# Editing a nanobody against an ABC transporter domain-containing protein

The target, an ABC transporter domain-containing protein: MASALVELKNIDLTLGQGASRVHVLKNLSLSIAKGETVGIIGPSGSGKSTLLMVLAGLEKVDQGEVLINHERLDTMKEDTAAVFRGKNIGIVFQSFHLIPNMTALENTAVPLELAGRKDAFDVARQELKAVGLEHRLHHYPGTLSGGEQQRVAIARALAPNPHILVADEPTGNLDAATGAAVAELIFQRAHERGLTTILVTHDLNLAAQCDRQIHVRNGEVQENAFSDQSVLKSDNQNKTVTHHKN

The starting nanobody, numbered sequentially rather than by an antibody scheme: QVQLVETGGGLVQTGGSLRLSCKASGRTSSISIMGWFRQAPGKERDFVAKIRLRIGIITYADSVKGRFTISRDNASNMVYLLMNNLKPEDTAVYYCAAQAVIEDEEGELVIKIYWGQGTQVTVSS

Folding the sequences together gives this model.
């Protein structure tokens, strides 16, 4: 049995206030093994973006436990949680979120500079080379294509050498061919590093490239697994629902 | 619809080799991952190896690394498992599996896993 790197245990989360309150995640349990790639899919309003934010350590839960890299993130104070996220979790967003007055090199170095690393620009240069942008180091985001901007975002997310990569619709603002190339880069970089990867997408062809898929519906999960682990679970691993078995 | 047929199982002595083949038919262009699992008598089905067809990434279970090789013939929708240096603990029914994006009964796209019927591999002492 592979050791879980990410564990959600009986998560409940309600968002909003008054009449607009929604019980978004409902007694949700989920575990993700080290090095596993997981696609999170589901309809609009199902809770998949909220689930991603919990997994990324960006949303506190109302009940339950969130363990990442064997540490209880749900009990951390915000200052500690912020340091933990910066060290352990790389995040790639649909909208890139590059700082427009910083070059590709400067954007990629930011998380390392914030960590006080003296080698920030050497690492950033290496990461940009790894995503095929060694000739774009000094370009500002406004002169980069969407695909190039996402490659910068990937380099930035990987520069701190995290244990987990979380990607929120990473191809959603890209045309089909460019999106396919970016997705291939994410999978290749994750594989090279043995990196646990969590991908939220509505693109089933992208999700189908993951080891397994987690279907989120009405705040609950069903799982469909093509895992590199011996994963047919006993009842004490909590009843994770999959499309191909129970 | 995807159908998988395994061949190449049999009896072999310790230290020997076998090559398993899996032919995919039907809507094979929708297959994203193919791989092999095995199930020994009285045990759970275990992962052996897989290949992500689009990007070519190959993953092995720790118990078979260095001894087993998965490969694909791009033209024929065939996936192979070359098993070298076989041990008695490799004795199992070996299943081919494929993950595909297909249309369900209502015309909606879904991700589904297809399994072959299995082929027996027996490694004698």
């Amino acid at each position: 049995m592979a050791s879980a790197l990410v564990e959600l245990k009986n998560i409940d989360l309600t968002l909003g206030q008054g009449a607009s309150r929604v019980h978004v995640l409902k007694n949700l349990s989920l575990s993700i093994a080290k090095g596993e790639t997981v696609g999170i899919i589901g309809p609009s309003g199902s809770g998949k973006s909220t689930l991603l934010m919990v997994l990324a350590g960006l949303e506190k839960v109302d009940q339950g436990e969130v363990l990442i890299n064997h540490e209880r993130l749900d009990t951390m104070k915000e200052d500690t949680a912020a340091v933990f996220r910066g060290k352990n979790i790389g995040i790639v967003f649909q909208s890139f979120h590059l700082i427009p007055n910083m070059t590709a090199l400067e954007n990629t170095a930011v998380p390392l500079e914030l960590a006080g690393r003296k080698d920030a620009f050497d690492v950033a240069r290496q990461e940009l080379k790894a995503v095929g942008l060694e000739h774009r180091l000094h370009h500002y985001p406004g002169t980069l294509s969407g695909g190039e901007q996402q490659r910068v975002a990937i380099a930035r997310a990987l520069a701190p050498n995290p244990h987990i990569l979380v990607a929120d619709e990473p191809t959603g603002n890209l045309d089909a061919a460019t999106g396919a190339a970016v997705a291939e880069l994410i999978f290749q970089r994750a594989h090279e590093r043995g990196l646990t990867t969590i991908l939220v997408t509505h693109d089933l062809n992208l999700a189908a490239q993951c080891d397994r898929q987690i279907h989120v519906r009405n705040g609950e999960v069903q799982e469909n697994a093509f895992s590199d682990q011996s994963v047919l679970k006993s009842d004490n691993q909590n009843k994770t629902v999959t499309h191909h078995k129970n | 619809q995807v159908q998988l047929v395994e061949t190449g199982g049999g009896l072999v002595q310790t230290g020997g080799s076998l090559r398993l083949s899996c032919k995919a038919s039907g809507r094979t262009s929708s297959i994203s991952i193919m791989g092999w699992f095995r199930q020994a008598p009285g045990k759970e089905r275990d992962f052996v190896a897989k290949i992500r067809l689009r990007i070519g990434i190959i993953t092995y279970a720790d118990s078979v690394k260095g001894r087993f090789t998965i490969s694909r013939d791009n033209a024929s929708n065939m996936v192979y498992l070359l098993m070298n240096n076989l041990k008695p603990e490799d004795t199992a029914v070996y299943y081919c599996a494929a993950q595909a994006v297909i249309e369900d009964e209502e015309g909606e796209l879904v991700i589904k896993i297809y399994w072959g019927q299995g082929t027996q591999v027996t490694v004698s002492s």

All structures and effects described here were computed, not measured in an experiment.

## 1. I111Y

I111Y, in the nanobody's CDR3, was predicted to be harmful. The isoleucine had rested against target residues L204, A207, A208 and Q213, with a backbone hydrogen bond to N224. With tyrosine, the nanobody could not be placed reliably, perhaps because the ring was too bulky for this largely nonpolar patch. The starting sequence remained the working design.

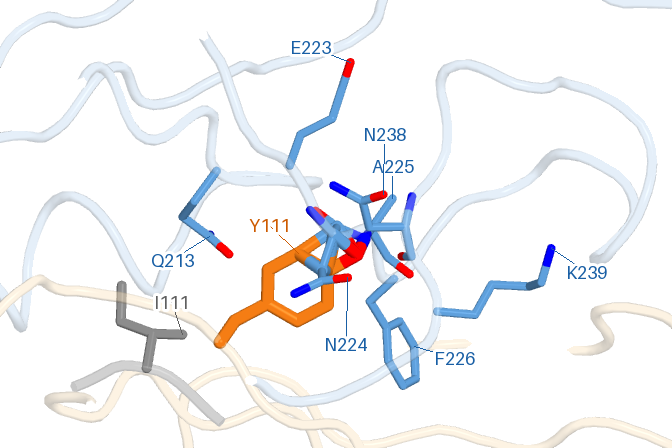
I111Y beside target residues including Q213, N224 and F226, with the old side chain in gray, the new one in orange and the target in blue. In every panel, a dashed line is a polar contact in that particular model; the discussion ignores those that don't recur across predictions.

## 2. R52K

Predicted binding was improved by R52K in CDR2. The arginine had formed a salt bridge with the target's D211 and hydrogen bonds to T37 and the Q209 backbone. Lysine preserved all of these and also leaned against Q209, so its slimmer tip may deliver the positive charge with a better fit.

As the pose adjusted, binder F37 reached target L232, while binder I57 left target F187. R52K entered the working design.

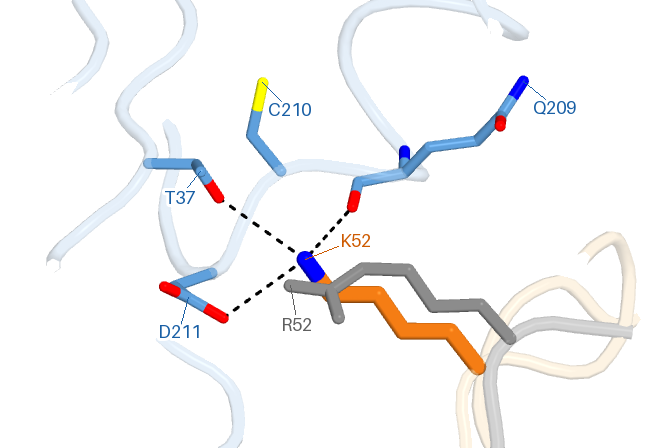
R52K with target residues T37, Q209, C210 and D211.

## 3. A97F

A97F in CDR3 left predicted binding essentially unchanged. Both alanine and phenylalanine touched the target's F226, but with the larger residue the nanobody shifted, and its K50 and F47 stopped packing against target F226 and S227, respectively. Any benefit from pairing aromatic rings may have been offset by those losses. The edit was not kept.

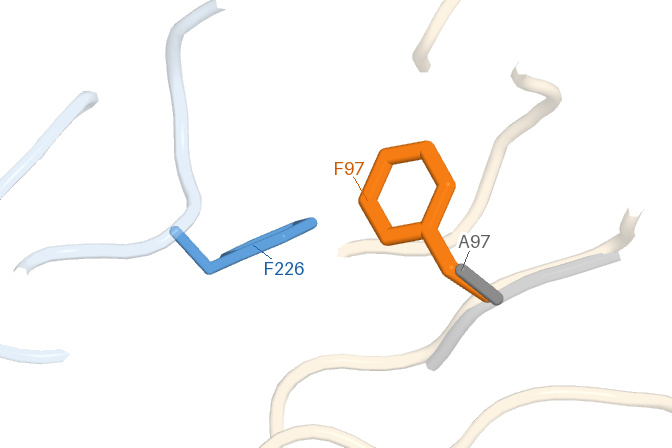
A97F next to target F226.

## 4. M34Y

M34Y in CDR1 brought a predicted loss. Methionine had only grazed the target's F226, and tyrosine did no more. In the altered pose, binder R54 met target Q209, but framework residues F37 and F47 lost target L232 and S227. This position usually faces a nanobody's core, so the ring may have disturbed the support beneath the binding surface. M34 stayed.

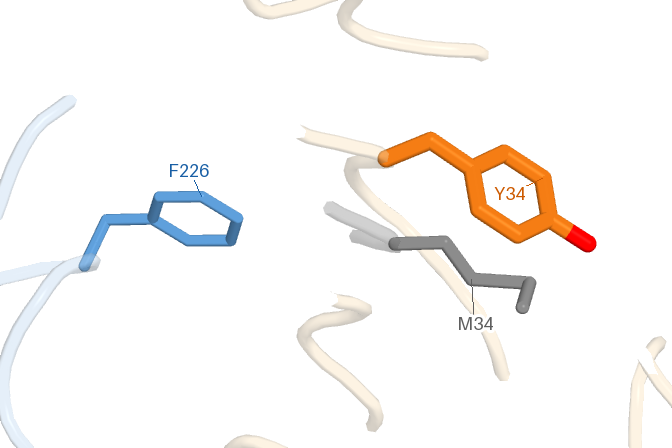
M34Y and target F226.

## 5. L109A

L109A in CDR3 was predicted to be harmless, though no improvement. Leucine had brushed the target's L204 and H243, and alanine still skimmed L204. Elsewhere, binder F37 lost target L232. The leucine side chain seemed to contribute little, and the working design was left as it was.

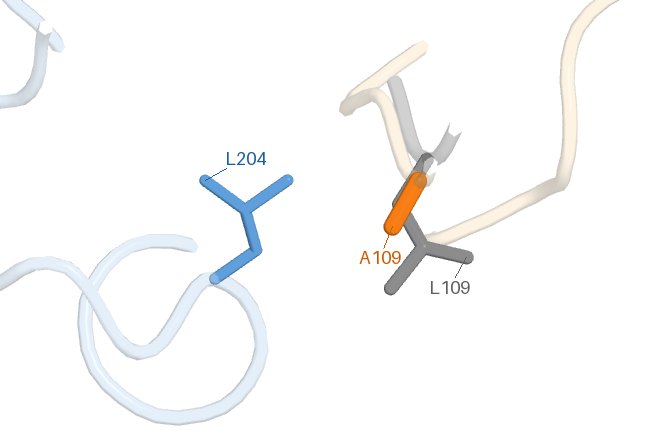
L109A near target L204.

## 6. I57M + V110P

Together, I57M in CDR2 and V110P in CDR3 made little difference to predicted binding. Methionine kept the isoleucine's contact with target H191 and added F187. Proline, which restricts a loop's backbone, lay against target I41 and L204, whereas valine had touched T240 and T242.

The pose moved too. Binder Q99 gained a hydrogen bond to the target's C210 backbone and binder I113 reached A225, while binder F37, F47 and I55 lost L232, S227 and F187, respectively. The changes may have cancelled out, but neither edit was tested alone. Neither was carried forward.

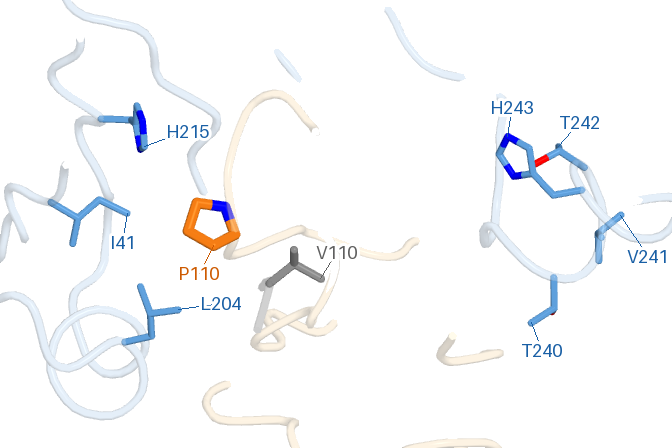
V110P among target residues including I41, L204, T240 and T242.

## 7. I111W + K112A

The CDR3 pair I111W + K112A produced a large predicted loss. Binder I111 had nestled against target L204, A208 and Q213 and shared a backbone hydrogen bond with V241, while K112 had only faint contact with N238, K239 and T240. The mutant gave no trustworthy binding pose and was discarded.

Crowding by tryptophan would fit the earlier tyrosine result, although removing the lysine could also have contributed.

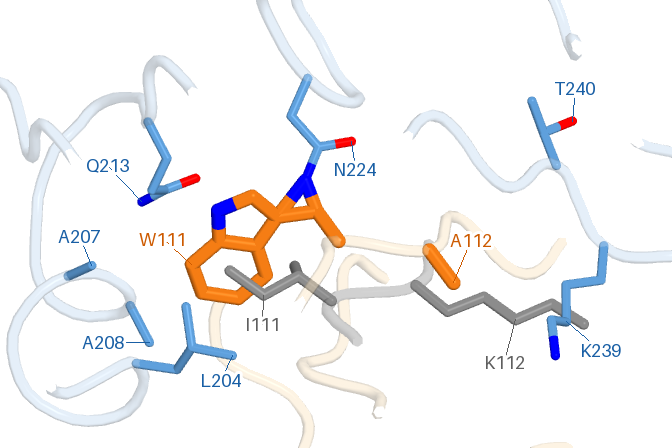
I111W + K112A with target residues including L204, A208, Q213, K239 and T240.

## 8. I55F

Predicted binding was about the same with I55F in CDR2. Isoleucine had sat against E184 and F187 on a target helix. Phenylalanine covered these, extended to A183 and Q209, and made a backbone hydrogen bond to Q188. The nanobody shifted, bringing its R54 onto target Q209 and taking its F37 off L232.

Extra hydrophobic bulk apparently offered little on this partly polar surface, and the edit was set aside.

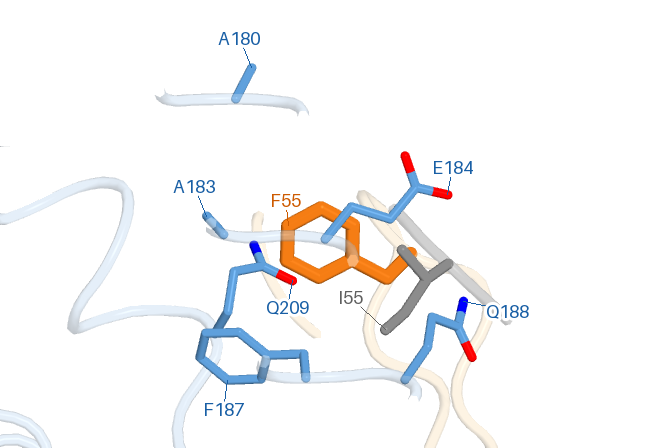
I55F with target residues including A183, E184, F187, Q188 and Q209.

## 9. S32A + G56D

S32A in CDR1 and G56D in CDR2 were predicted to be helpful as a pair. Serine had touched target A208 and hydrogen-bonded to its backbone. Alanine gave up that bond but packed against both A208 and Q209, suggesting that a small nonpolar group sufficed there. Neither glycine nor aspartate at binder position 56 held a lasting contact with the target, and binder F37 lost target L232 as the pose changed.

Aspartate might have acted through the loop's shape, but the credit could not be divided. Both edits joined R52K in the working design.

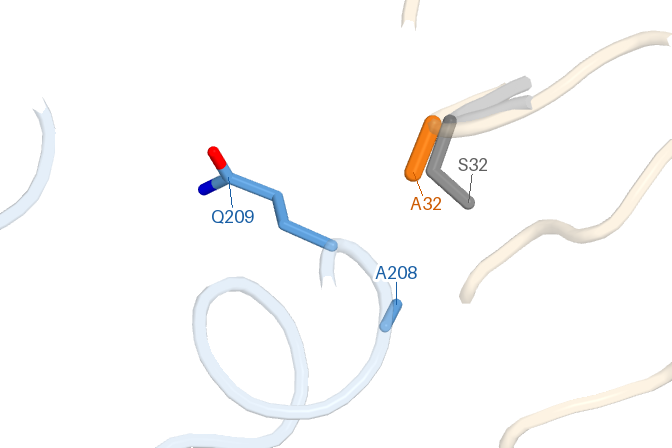
S32A beside target A208 and Q209.

## 10. E103P

E103P in CDR3 had no clear effect on predicted binding. Neither glutamate nor proline consistently touched the target, which may explain why removing a charge and constraining the backbone mattered so little. The working design retained E103.

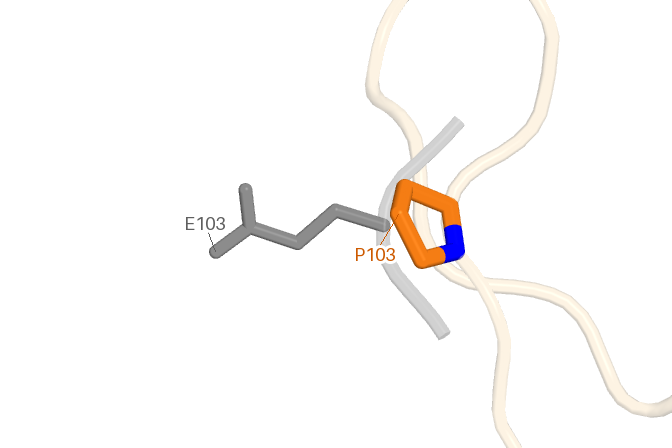
E103P, with no target residue close enough to be drawn.

## 11. L109Y

L109Y in CDR3 came out neutral for predicted binding. Like leucine, tyrosine made only glancing contact with target L204. With both a smaller and a larger replacement tolerated, this position appeared to lie at the fringe of the interface. The edit was not adopted.

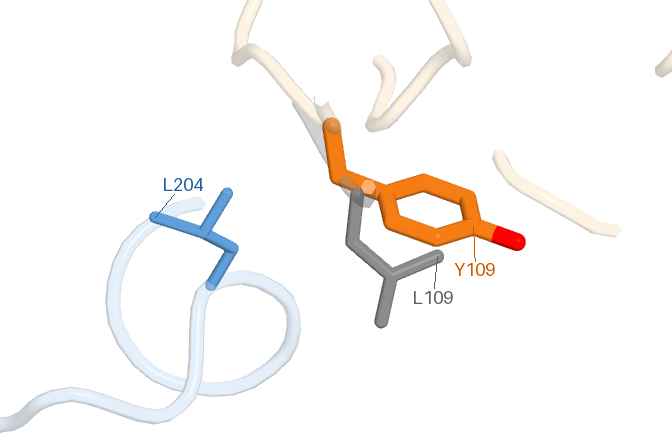
L109Y near target L204.

## 12. I113V

Predicted binding was effectively unchanged by I113V in CDR3. The pose moved, yet valine rested on target F226 as isoleucine had. A shorter branched hydrophobic side chain was apparently enough to meet the ring but offered no advantage, so I113 remained.

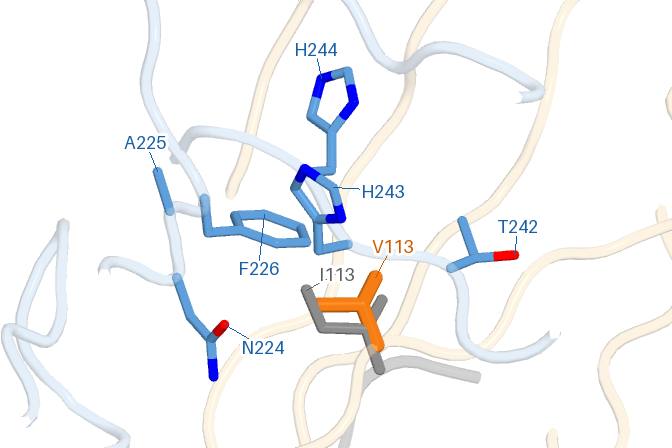
I113V with target residues including N224, A225 and F226.

## 13. I55T

I55T in CDR2 gave a predicted gain. In the working design, isoleucine had packed against target E184 and F187, with a backbone hydrogen bond to Q188. Threonine kept the bond and packed against Q188 instead. Across the interface, the nanobody's framework settled onto a target loop, with F37 meeting S227 and Q229, and R45 meeting S230.

A smaller, polar residue may have suited the neighboring glutamine and let the nanobody reseat itself. That would also fit the lack of benefit from phenylalanine, though it was tested in an earlier design. I55T was added to the working design.

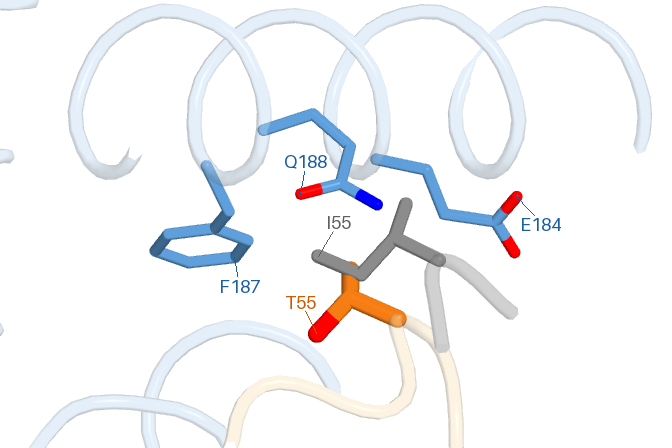
I55T with target residues E184, F187 and Q188.

## 14. I113V

Tried again in CDR3, now alongside T55, I113V was predicted to be harmless but no better. Valine maintained the isoleucine's contacts with target F226 and Q229, while binder R45 stopped packing against target S230. The extra carbon of isoleucine again seemed dispensable, and the working design did not change.

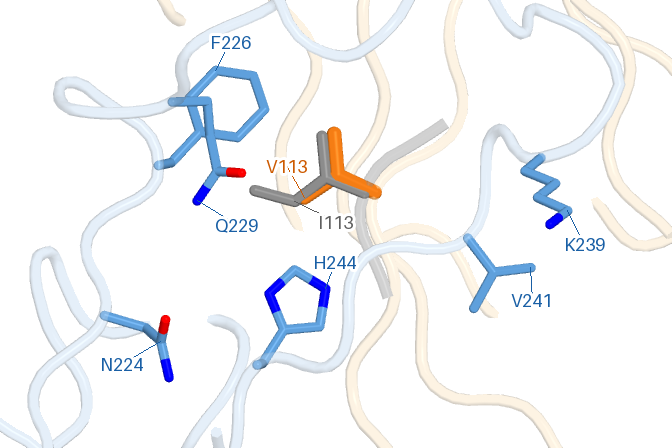
I113V with target residues including N224, F226 and Q229.

## The final design

The best design overall was mutant 13, carrying S32A + R52K + I55T + G56D. Its predicted binding was far better than that of the starting nanobody, and its interface was modelled with confidence.

Its sequence: QVQLVETGGGLVQTGGSLRLSCKASGRTSSIAIMGWFRQAPGKERDFVAKIKLRTDIITYADSVKGRFTISRDNASNMVYLLMNNLKPEDTAVYYCAAQAVIEDEEGELVIKIYWGQGTQVTVSS

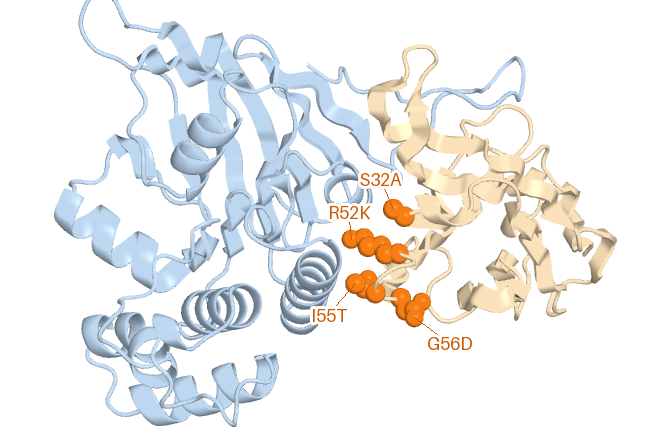
The whole final complex, with the target in pale blue, the binder in pale orange and the side chains that differ from the start as orange spheres.

## What this target wants from a binder

The predictions favored a mostly hydrophobic cradle around the target's F226, supplied by binder I33, F37, A97 and I113 with help from K50 and Q99. Valine served equally well at 113, and a ring at 97 added nothing. Binder F37, R45, F47 and W115 extended the interface along the same target loop, from S227 to S230.

At target D211, the models favored positive charge from binder K50 and K52, with lysine preferred over arginine at 52. Along the target's helices they favored modest side chains: binder T55 against Q188, I57 against H191, and A32, tested only with D56, against A208 and Q209.

Binder I111 provided aliphatic packing against target L204, A207 and A208, with V101 also touching L204. The predictions argued against large aromatic residues at binder position 111 and against tyrosine at 34, while the peripheral positions 103 and 109 tolerated the edits tried without benefiting from them.